The target was an iron-sulfur (2Fe-2S)-binding protein from Chloroflexota, possibly shown here as a single domain.

Target sequence: MDKKLKIKKTETGQCEKDDLSRRKFLQTGLKVLGGLALLELGGASLLYLRARSLEGEFGGIITVGKVDEFSPGSVVEIEDANFYLVRDAEGGFMAIYRRCPHLGCTVNWISKKGKFYCPCHAASFDQHGEFNSQLVSRALDIFPVFFENGMVKVDTVQVQARPHHLSEHIVYKPEL

The binder was a nanobody, numbered sequentially along the chain shown.

Starting design: EVQLVESGGGLVQAGGSLRLSCVASGIDISDDLMAWYRQPPGNERDWVATIYDEKIEYADSVKGRFTVSRDNAKNTLYLQMNSLEPEDTATYYCWDMDREIWGQGTLVTVSS

Predicted structure:
Amino acid sequence: MDKKLKIKKTETGQCEKDDLSRRKFLQTGLKVLGGLALLELGGASLLYLRARSLEGEFGGIITVGKVDEFSPGSVVEIEDANFYLVRDAEGGFMAIYRRCPHLGCTVNWISKKGKFYCPCHAASFDQHGEFNSQLVSRALDIFPVFFENGMVKVDTVQVQARPHHLSEHIVYKPEL
Amino acid sequence: EVQLVESGGGLVQAGGSLRLSCVASGIDISDDLMAWYRQPPGNERDWVATIYDEKIEYADSVKGRFTVSRDNAKNTLYLQMNSLEPEDTATYYCWDMDREIWGQGTLVTVSS
Repeated sequence: MDKKLKIKKTETGQCEKDDLSRRKFLQTGLKVLGGLALLELGGASLLYLRARSLEGEFGGIITVGKVDEFSPGSVVEIEDANFYLVRDAEGGFMAIYRRCPHLGCTVNWISKKGKFYCPCHAASFDQHGEFNSQLVSRALDIFPVFFENGMVKVDTVQVQARPHHLSEHIVYKPEL
Repeated sequence: EVQLVESGGGLVQAGGSLRLSCVASGIDISDDLMAWYRQPPGNERDWVATIYDEKIEYADSVKGRFTVSRDNAKNTLYLQMNSLEPEDTATYYCWDMDREIWGQGTLVTVSS
């Protein structure tokens, strides 16, 4: 009788073991699911932030593309770094800052007119950012442009203010 | 001989509406960048709105209350002003970017 009761206790212990295993399994599963959810949220946040801040595109050196990707006479907006890349008819480059130097208004390129427009002071500028309006007294700011391995690069750390556009502000690809 | 003439200004009570017109003569403004500016008494001229082609932009202070439109058949630019406030009191100017000309302005006074 006592040996059968020990067998029952063992069977009862087995049932307790099974019930405890089920609880541990559910607790472990909830912890794993919770951990995966946190990793997904953390991962998505990191990817989102990383996608917005690739290689210091704001306040750093920006690689815009290959020289041959930009047709002479073209104006291309570089949205992430707030400038226009201009290539004039002679094939020279300028990086024109989209921010008006007086009030920080956004400057728009009007392709049909071949002009930049700043609304804050009713200002217009030619394709090189030279002013032609009576209400402004200086050209649009530029960023330095340079070339590396056939790529057009722009230094967005060093804004250059200009009283006027000068021909030396236009940057040509070196002939090599 | 080329000119822009604003009209439709006047005295209006707060919460009221007013429609300004800018009639161009001697030029065709259909393809021009046109804008509205305003100069409050004793203050500098402020941008209100711009129309170029199908693109219209508004200053934040008037967005949702003011509407710009153009009637090319009448060579006329409009500014519909709704929900007017005393802070909207100003002389309103029409501007043509392509021609670099201003109208002479129309006074809008919004009383409380």

All structures and binding effects described here were computed; none was measured.

The starting design was modelled against a target surface running from N108 to K113 and on through Y117, P119, A122 and S124. Target Y117 lay at its center, touched by binder L33, Y37, T50, W95 and M97. Two binder acids faced target lysines: D53 formed a salt bridge with K112, and D98 formed one with K113. The backbone of D31 hydrogen-bonded to K113. At the edges, Y52 packed against I110, E57 hydrogen-bonded to N108, and framework residues W47 and W102 covered P119 and A122. This design was the first lead.

## Mutant 1: positions 32, 33 and 98

The first mutant carried D32→W + L33→D + D98→T. It was strongly disfavored by the calculation, and the starting design remained the current lead. L33 had packed on target I110 and Y117, D98 had paired with K113, and D32 had made only slight contact with K113. The mutant gave no reliable placement, so its new contacts are unknown. Putting a charge where L33 had met a nonpolar surface may have contributed.

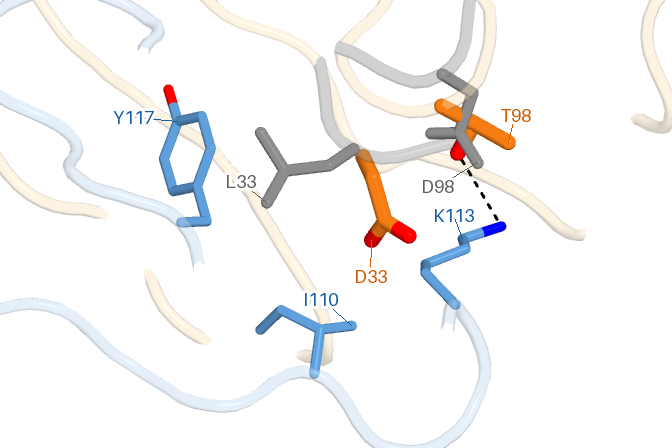
Binder changes L33→D and D98→T near target I110, K113 and Y117, with old side chains gray, new ones orange and target residues blue. In every panel, a dashed line is a polar contact in that particular model; only those that persist from model to model count as bonds in the text.

## Mutant 2: positions 55, 56 and 97

The next mutant combined K55→I + I56→L + M97→F. It outperformed the current lead in silico and replaced it, carrying all three changes forward. Residues 55 and 56 had no lasting target contact before or after. At 97, methionine had packed on Y117 and S124; phenylalanine packed on Y117, A122 and A123, perhaps suiting this partly nonpolar patch better. D31 also gained a salt bridge with K113, while Y37 lost its hydrogen bond to Y117. The three contributions were not separated.

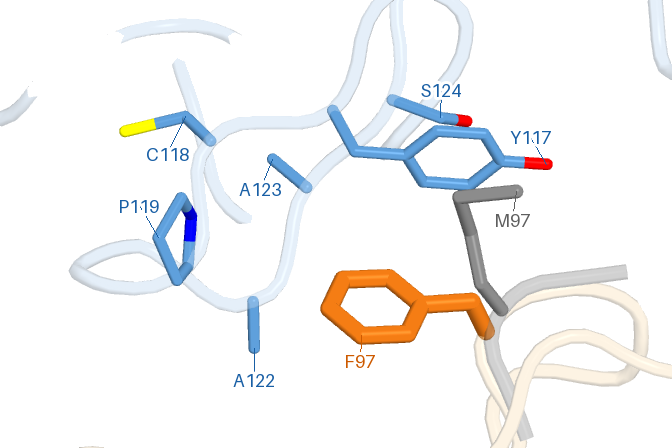
Binder change M97→F beside target Y117, C118, P119, A122, A123 and S124.

## Mutant 3: positions 95, 97 and 100

This mutant carried W95→H + F97→V + E100→N. Predicted affinity fell sharply, so the current lead stayed. In that lead, W95 packed on target A122 and L135, F97 on Y117, A122 and A123, and E100 hydrogen-bonded to S133. No dependable pose emerged for the mutant. Smaller side chains at 95 and 97 probably offered less nonpolar surface, but the effect of each change remains unknown.

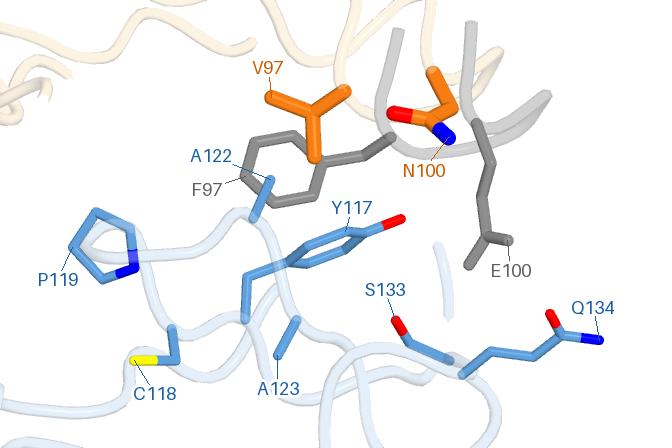
Binder changes F97→V and E100→N near target Y117, C118, P119, A122, A123, S133 and Q134.

## Mutant 4: positions 52 and 98

Here the changes were Y52→L + D98→R. The pair was strongly disfavored by the calculation and was not kept. Y52 had packed on target I110, K112 and K113, while D98 had formed a salt bridge with K113. The model could not place the mutant with confidence. Arginine at 98 would bring positive charge toward a lysine, a likely source of repulsion, although the leucine change may also have mattered.

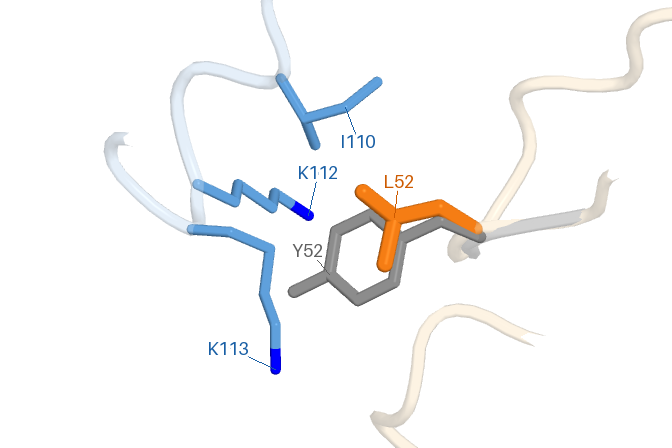
Binder change Y52→L near target I110, K112 and K113, with the mutant laid onto the earlier design's pose.

## Mutant 5: positions 53 and 95

The mutant joined D53→Q + W95→Y. It underperformed the current lead by a wide margin in silico, and neither change was retained. Q53 made only marginal contact with target K112, where D53 had formed a salt bridge; glutamine's lack of charge plausibly explains that loss. Y95 still packed on A122 but no longer reached L135, and F97 lost A123.

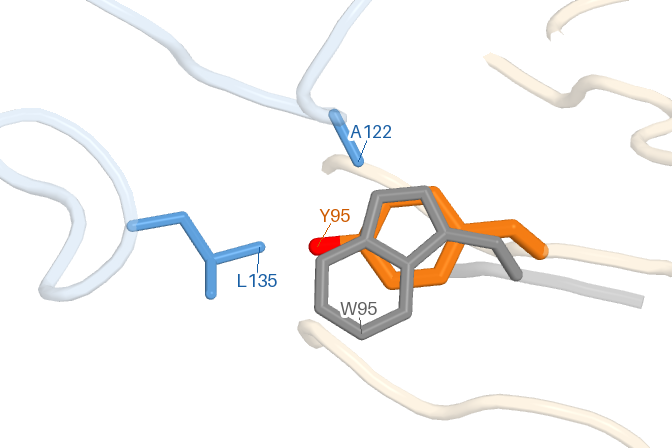
Binder change W95→Y beside target A122 and L135.

## Mutant 6: positions 33 and 57

This mutant carried L33→V + E57→I. Its predicted affinity rose, making it the current lead with both changes included. V33 packed on target I110, K113 and Y117, whereas L33 had packed on Y117 alone. I57 exchanged a hydrogen bond to N108 for packing against it. W95 gained a hydrogen bond to the backbone of A122, and D98 gained one to Y117. The wider contact of V33 may have helped, but the pair was tested only together.

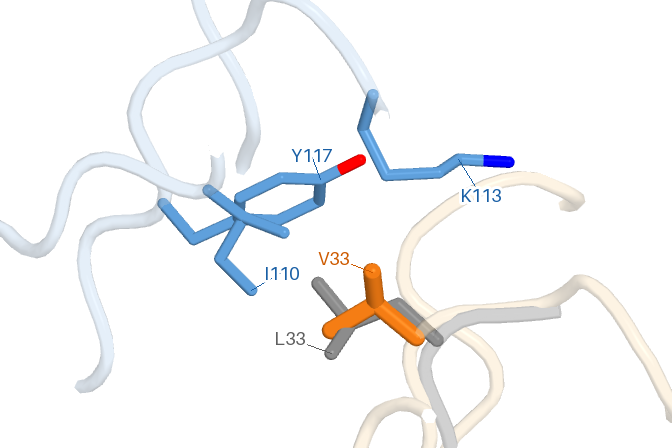
Binder change L33→V near target I110, K113 and Y117.

## Mutant 7: positions 31 and 97

The changes were D31→E + F97→M. Together they were disfavored by the calculation, and the current lead held. E31 kept the backbone hydrogen bond to target K113, but its salt bridge moved from K113 to K112. M97 packed on Y117 and S124, giving up C118, A122 and A123. The binder also shifted: T50 gained contact with Y117, while Y52 lost both lysines. Methionine's loss of aromatic surface is one possible reason.

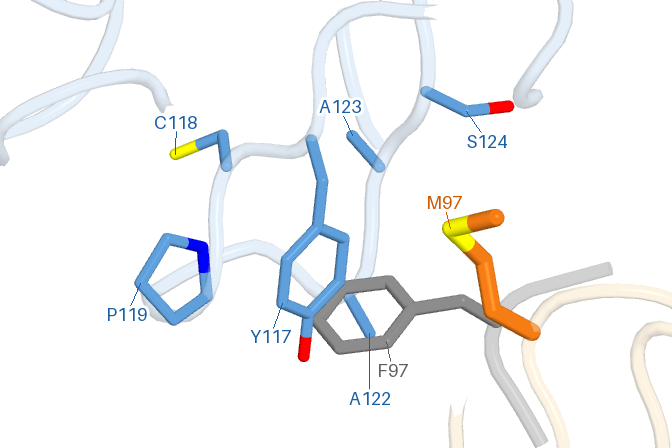
Binder change F97→M beside target Y117, C118, P119, A122, A123 and S124.

## Mutant 8: positions 52 and 99

The next mutant combined Y52→S + R99→D. It outperformed the current lead in silico, and both changes were carried forward. S52 had no lasting contact, although Y52 had packed on target I110, K112 and K113; residue 99 had none before or after. The pose shifted, giving Y37 and T50 hydrogen bonds to Y117 but costing V33 its packing on K113 and Y117 and D31 its salt bridge. The new polar contacts may have compensated, yet the contacts do not fully explain the gain.

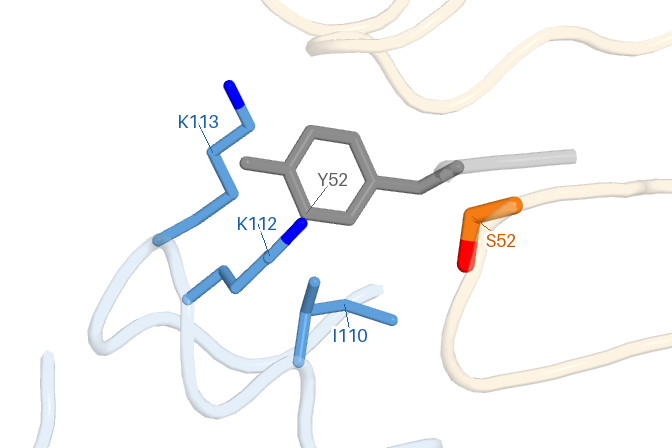
Binder change Y52→S near target I110, K112 and K113.

## Mutant 9: positions 50 and 98

This mutant carried T50→F + D98→W. Predicted affinity dropped heavily, and the current lead was unchanged. F50 packed on target I110, Y117 and P119 but lost T50's hydrogen bond to Y117. W98 had no stable contact, ending the salt bridge with K113. Y37 also lost its hydrogen bond to Y117. Extra nonpolar contact apparently did not repay the lost polar and charged ones.

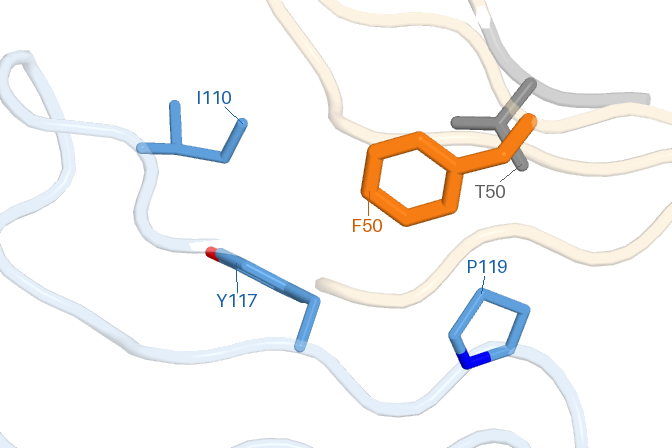
Binder change T50→F near target I110, Y117 and P119.

## Mutant 10: positions 53, 55 and 97

Three changes were joined: D53→T + I55→L + F97→I. The mutant fell far behind the current lead in silico and was set aside. T53 only grazed target K112, without D53's salt bridge. L55 packed on N108 and I110 but lost Y117, while I97 kept Y117 and S124 but lost K113 and K115. A new salt bridge from D32 to K113 did not rescue the mutant; losing the charge at 53 may be part of the reason.

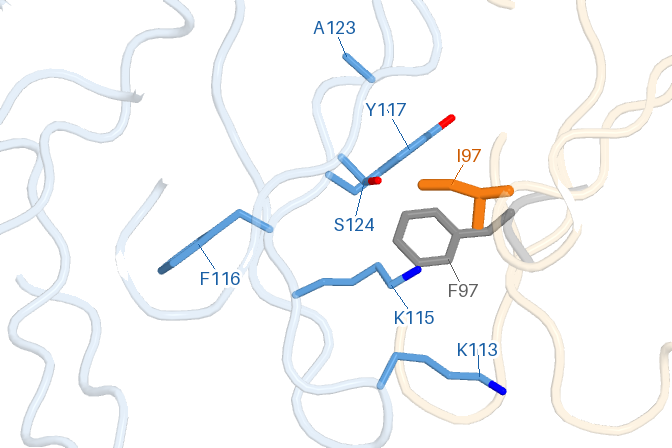
Binder change F97→I near target K113, K115, F116, Y117, A123 and S124.

## Mutant 11: positions 32, 97 and 98

The mutant carried D32→Y + F97→N + D98→G. It was strongly disfavored by the calculation, leaving the current lead in place. F97 had packed on target K113, K115, Y117 and S124, D98 had paired with K113, and D32 had touched K113 lightly. No trustworthy arrangement was found for the mutant. Glycine cannot supply the charge of D98, a plausible but unisolated cause.

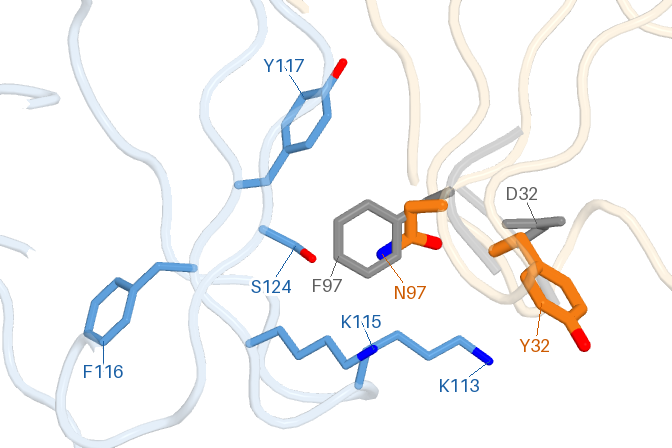
Binder changes D32→Y and F97→N near target K113, K115, F116, Y117 and S124.

## Mutant 12: positions 31, 33 and 53

Here D31→Y + V33→W + D53→I were combined. The result was a large fall in predicted affinity, and the current lead remained. D31 had made a backbone hydrogen bond to target K113, V33 had lightly touched I110, and D53 had paired with K112. The mutant's placement was too uncertain to read. Isoleucine's inability to form D53's salt bridge may have contributed, as may the much larger side chain at 33.

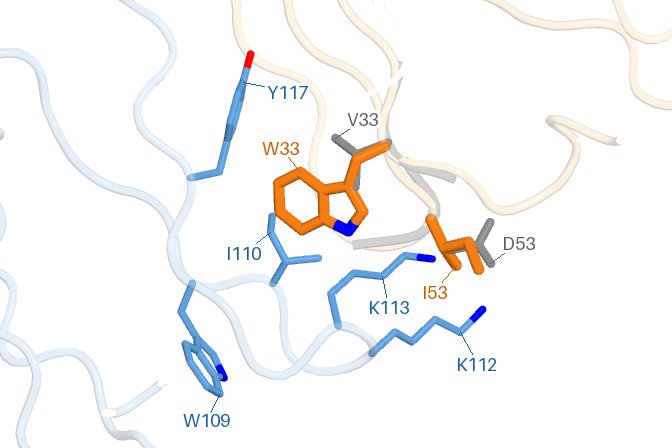
Binder changes V33→W and D53→I near target W109, I110, K112, K113 and Y117, with the mutant laid onto the earlier design's pose.

## Mutant 13: positions 31, 33 and 97

This mutant carried D31→N + V33→M + F97→I. It greatly underperformed the current lead in silico, so no change was adopted. N31 lost the backbone hydrogen bond to target K113. M33 gained packing on I110 and Y117, but I97 retained only Y117 from F97's broader contact. I55 and W95 also lost Y117. The reduced contact around Y117 may have outweighed what methionine added.

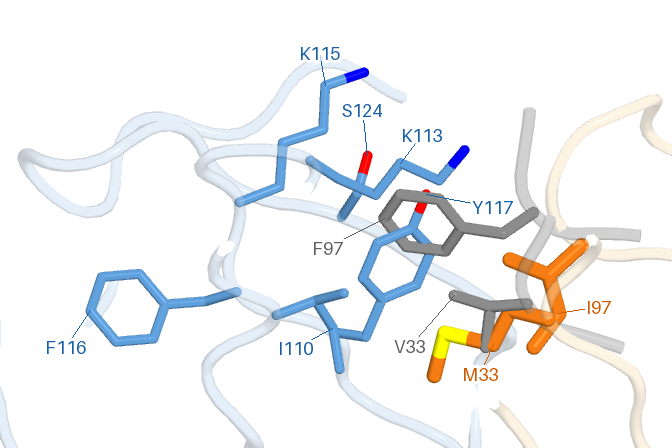
Binder changes V33→M and F97→I near target I110, K113, K115, F116, Y117 and S124.

## Mutant 14: positions 35, 57 and 97

The changes were A35→F + I57→Y + F97→L. Together they were strongly disfavored by the calculation, and the current lead stood. F35 packed on target Y117 and P119, and Y57 packed on N108 and hydrogen-bonded to the backbone of W109. L97 kept K113 and Y117 but lost K115 and S124. The pose shifted, and Y37 lost its hydrogen bond to Y117 and its packing on A122. The added bulk may have disturbed the fit.

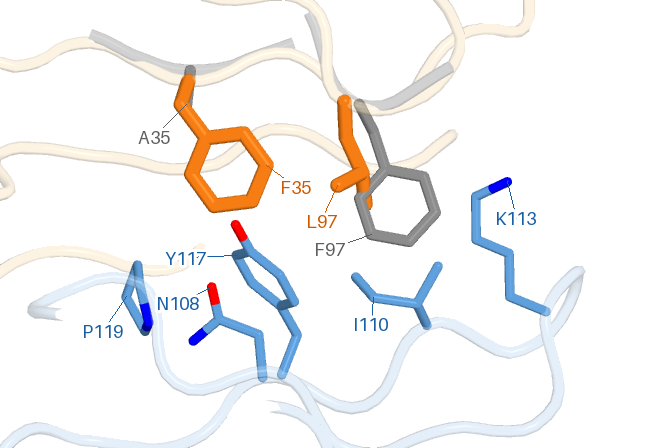
Binder changes A35→F and F97→L near target N108, I110, K113, Y117 and P119, with the old binder laid onto the new pose.

## Mutant 15: positions 31 and 55

The mutant paired D31→L + I55→G. Predicted affinity fell by a large amount, and the current lead was retained. L31 preserved the backbone hydrogen bond to target K113, so losing that bond cannot explain the result. G55 lost I55's packing on I110 and Y117, as expected for a residue without a side chain. Y37 and T50 also lost their hydrogen bonds to Y117, despite new packing by V33 and I57.

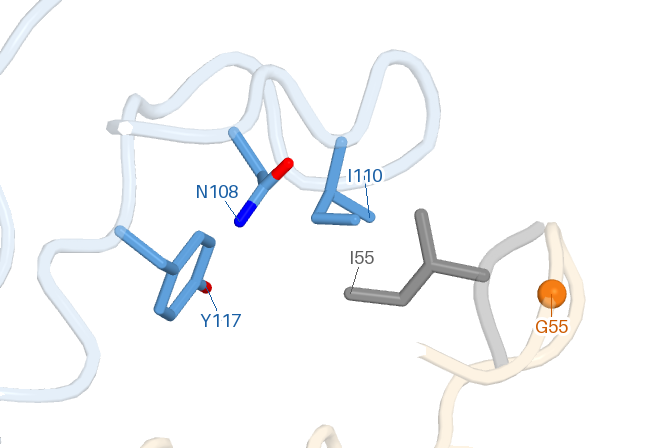
Binder change I55→G near target N108, I110 and Y117.

## Mutant 16: positions 50, 95 and 97

This mutant carried T50→V + W95→H + F97→Y. It was disfavored by the calculation, and the current lead was kept. V50 only brushed target P119, losing T50's hydrogen bond to Y117, which valine's nonpolar side chain could not replace. H95 kept A122 but lost Y117; Y97 packed on Y117 and A122 but lost K113, K115 and S124. New contacts from D31 to K112 and from V33 to K113 and Y117 did not offset the overall fall.

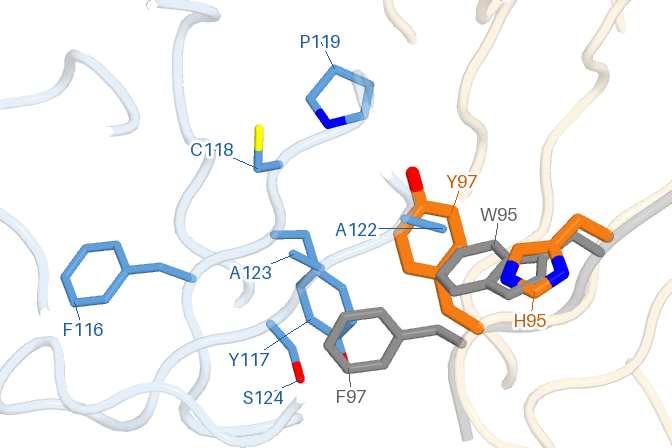
Binder changes W95→H and F97→Y near target F116, Y117, C118, P119, A122, A123 and S124.

## The final design

The best design overall was the mutant that introduced Y52→S + R99→D, on top of the changes already carried forward. Its predicted affinity was far above that of the starting design, and its modelled interface was confident.

Final design: EVQLVESGGGLVQAGGSLRLSCVASGIDISDDVMAWYRQPPGNERDWVATISDEILIYADSVKGRFTVSRDNAKNTLYLQMNSLEPEDTATYYCWDFDDEIWGQGTLVTVSS

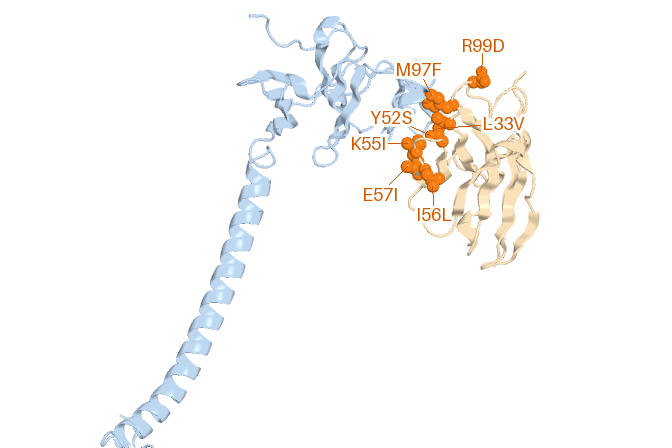
The whole final complex, with the target pale blue, the binder pale orange and side chains that differ from the start shown as orange spheres.

## What this target wants from a binder

The predictions favor a nonpolar and aromatic center around target Y117, flanked by acids facing the lysines. At binder 97, phenylalanine was favored; valine, methionine, isoleucine, asparagine, leucine and tyrosine all appeared in losing mutants. Tryptophan at 95 was likewise never improved upon by histidine or tyrosine.

Aspartates at 53 and 98 suit K112 and K113, and every mutant that replaced either fell far behind. Aspartate at 31 also looks worth keeping, though its backbone contact alone was not enough. Threonine at 50 offers a small polar contact to Y117 that phenylalanine and valine did not reproduce.

Around this core, the predictions favor isoleucine at 55 and 57 and compact valine at 33. Serine at 52 was accepted alongside aspartate at 99, without a clear contact-based reason. What to avoid is lost acidity near the lysines, charge at 33, and added bulk at 33, 35 or 50. Because changes were always tested together, these are preferences for whole combinations, not proven effects of single residues. Y37, W47, E54 and W102 also contribute modelled contacts, but none was varied, so their best side chains remain untested.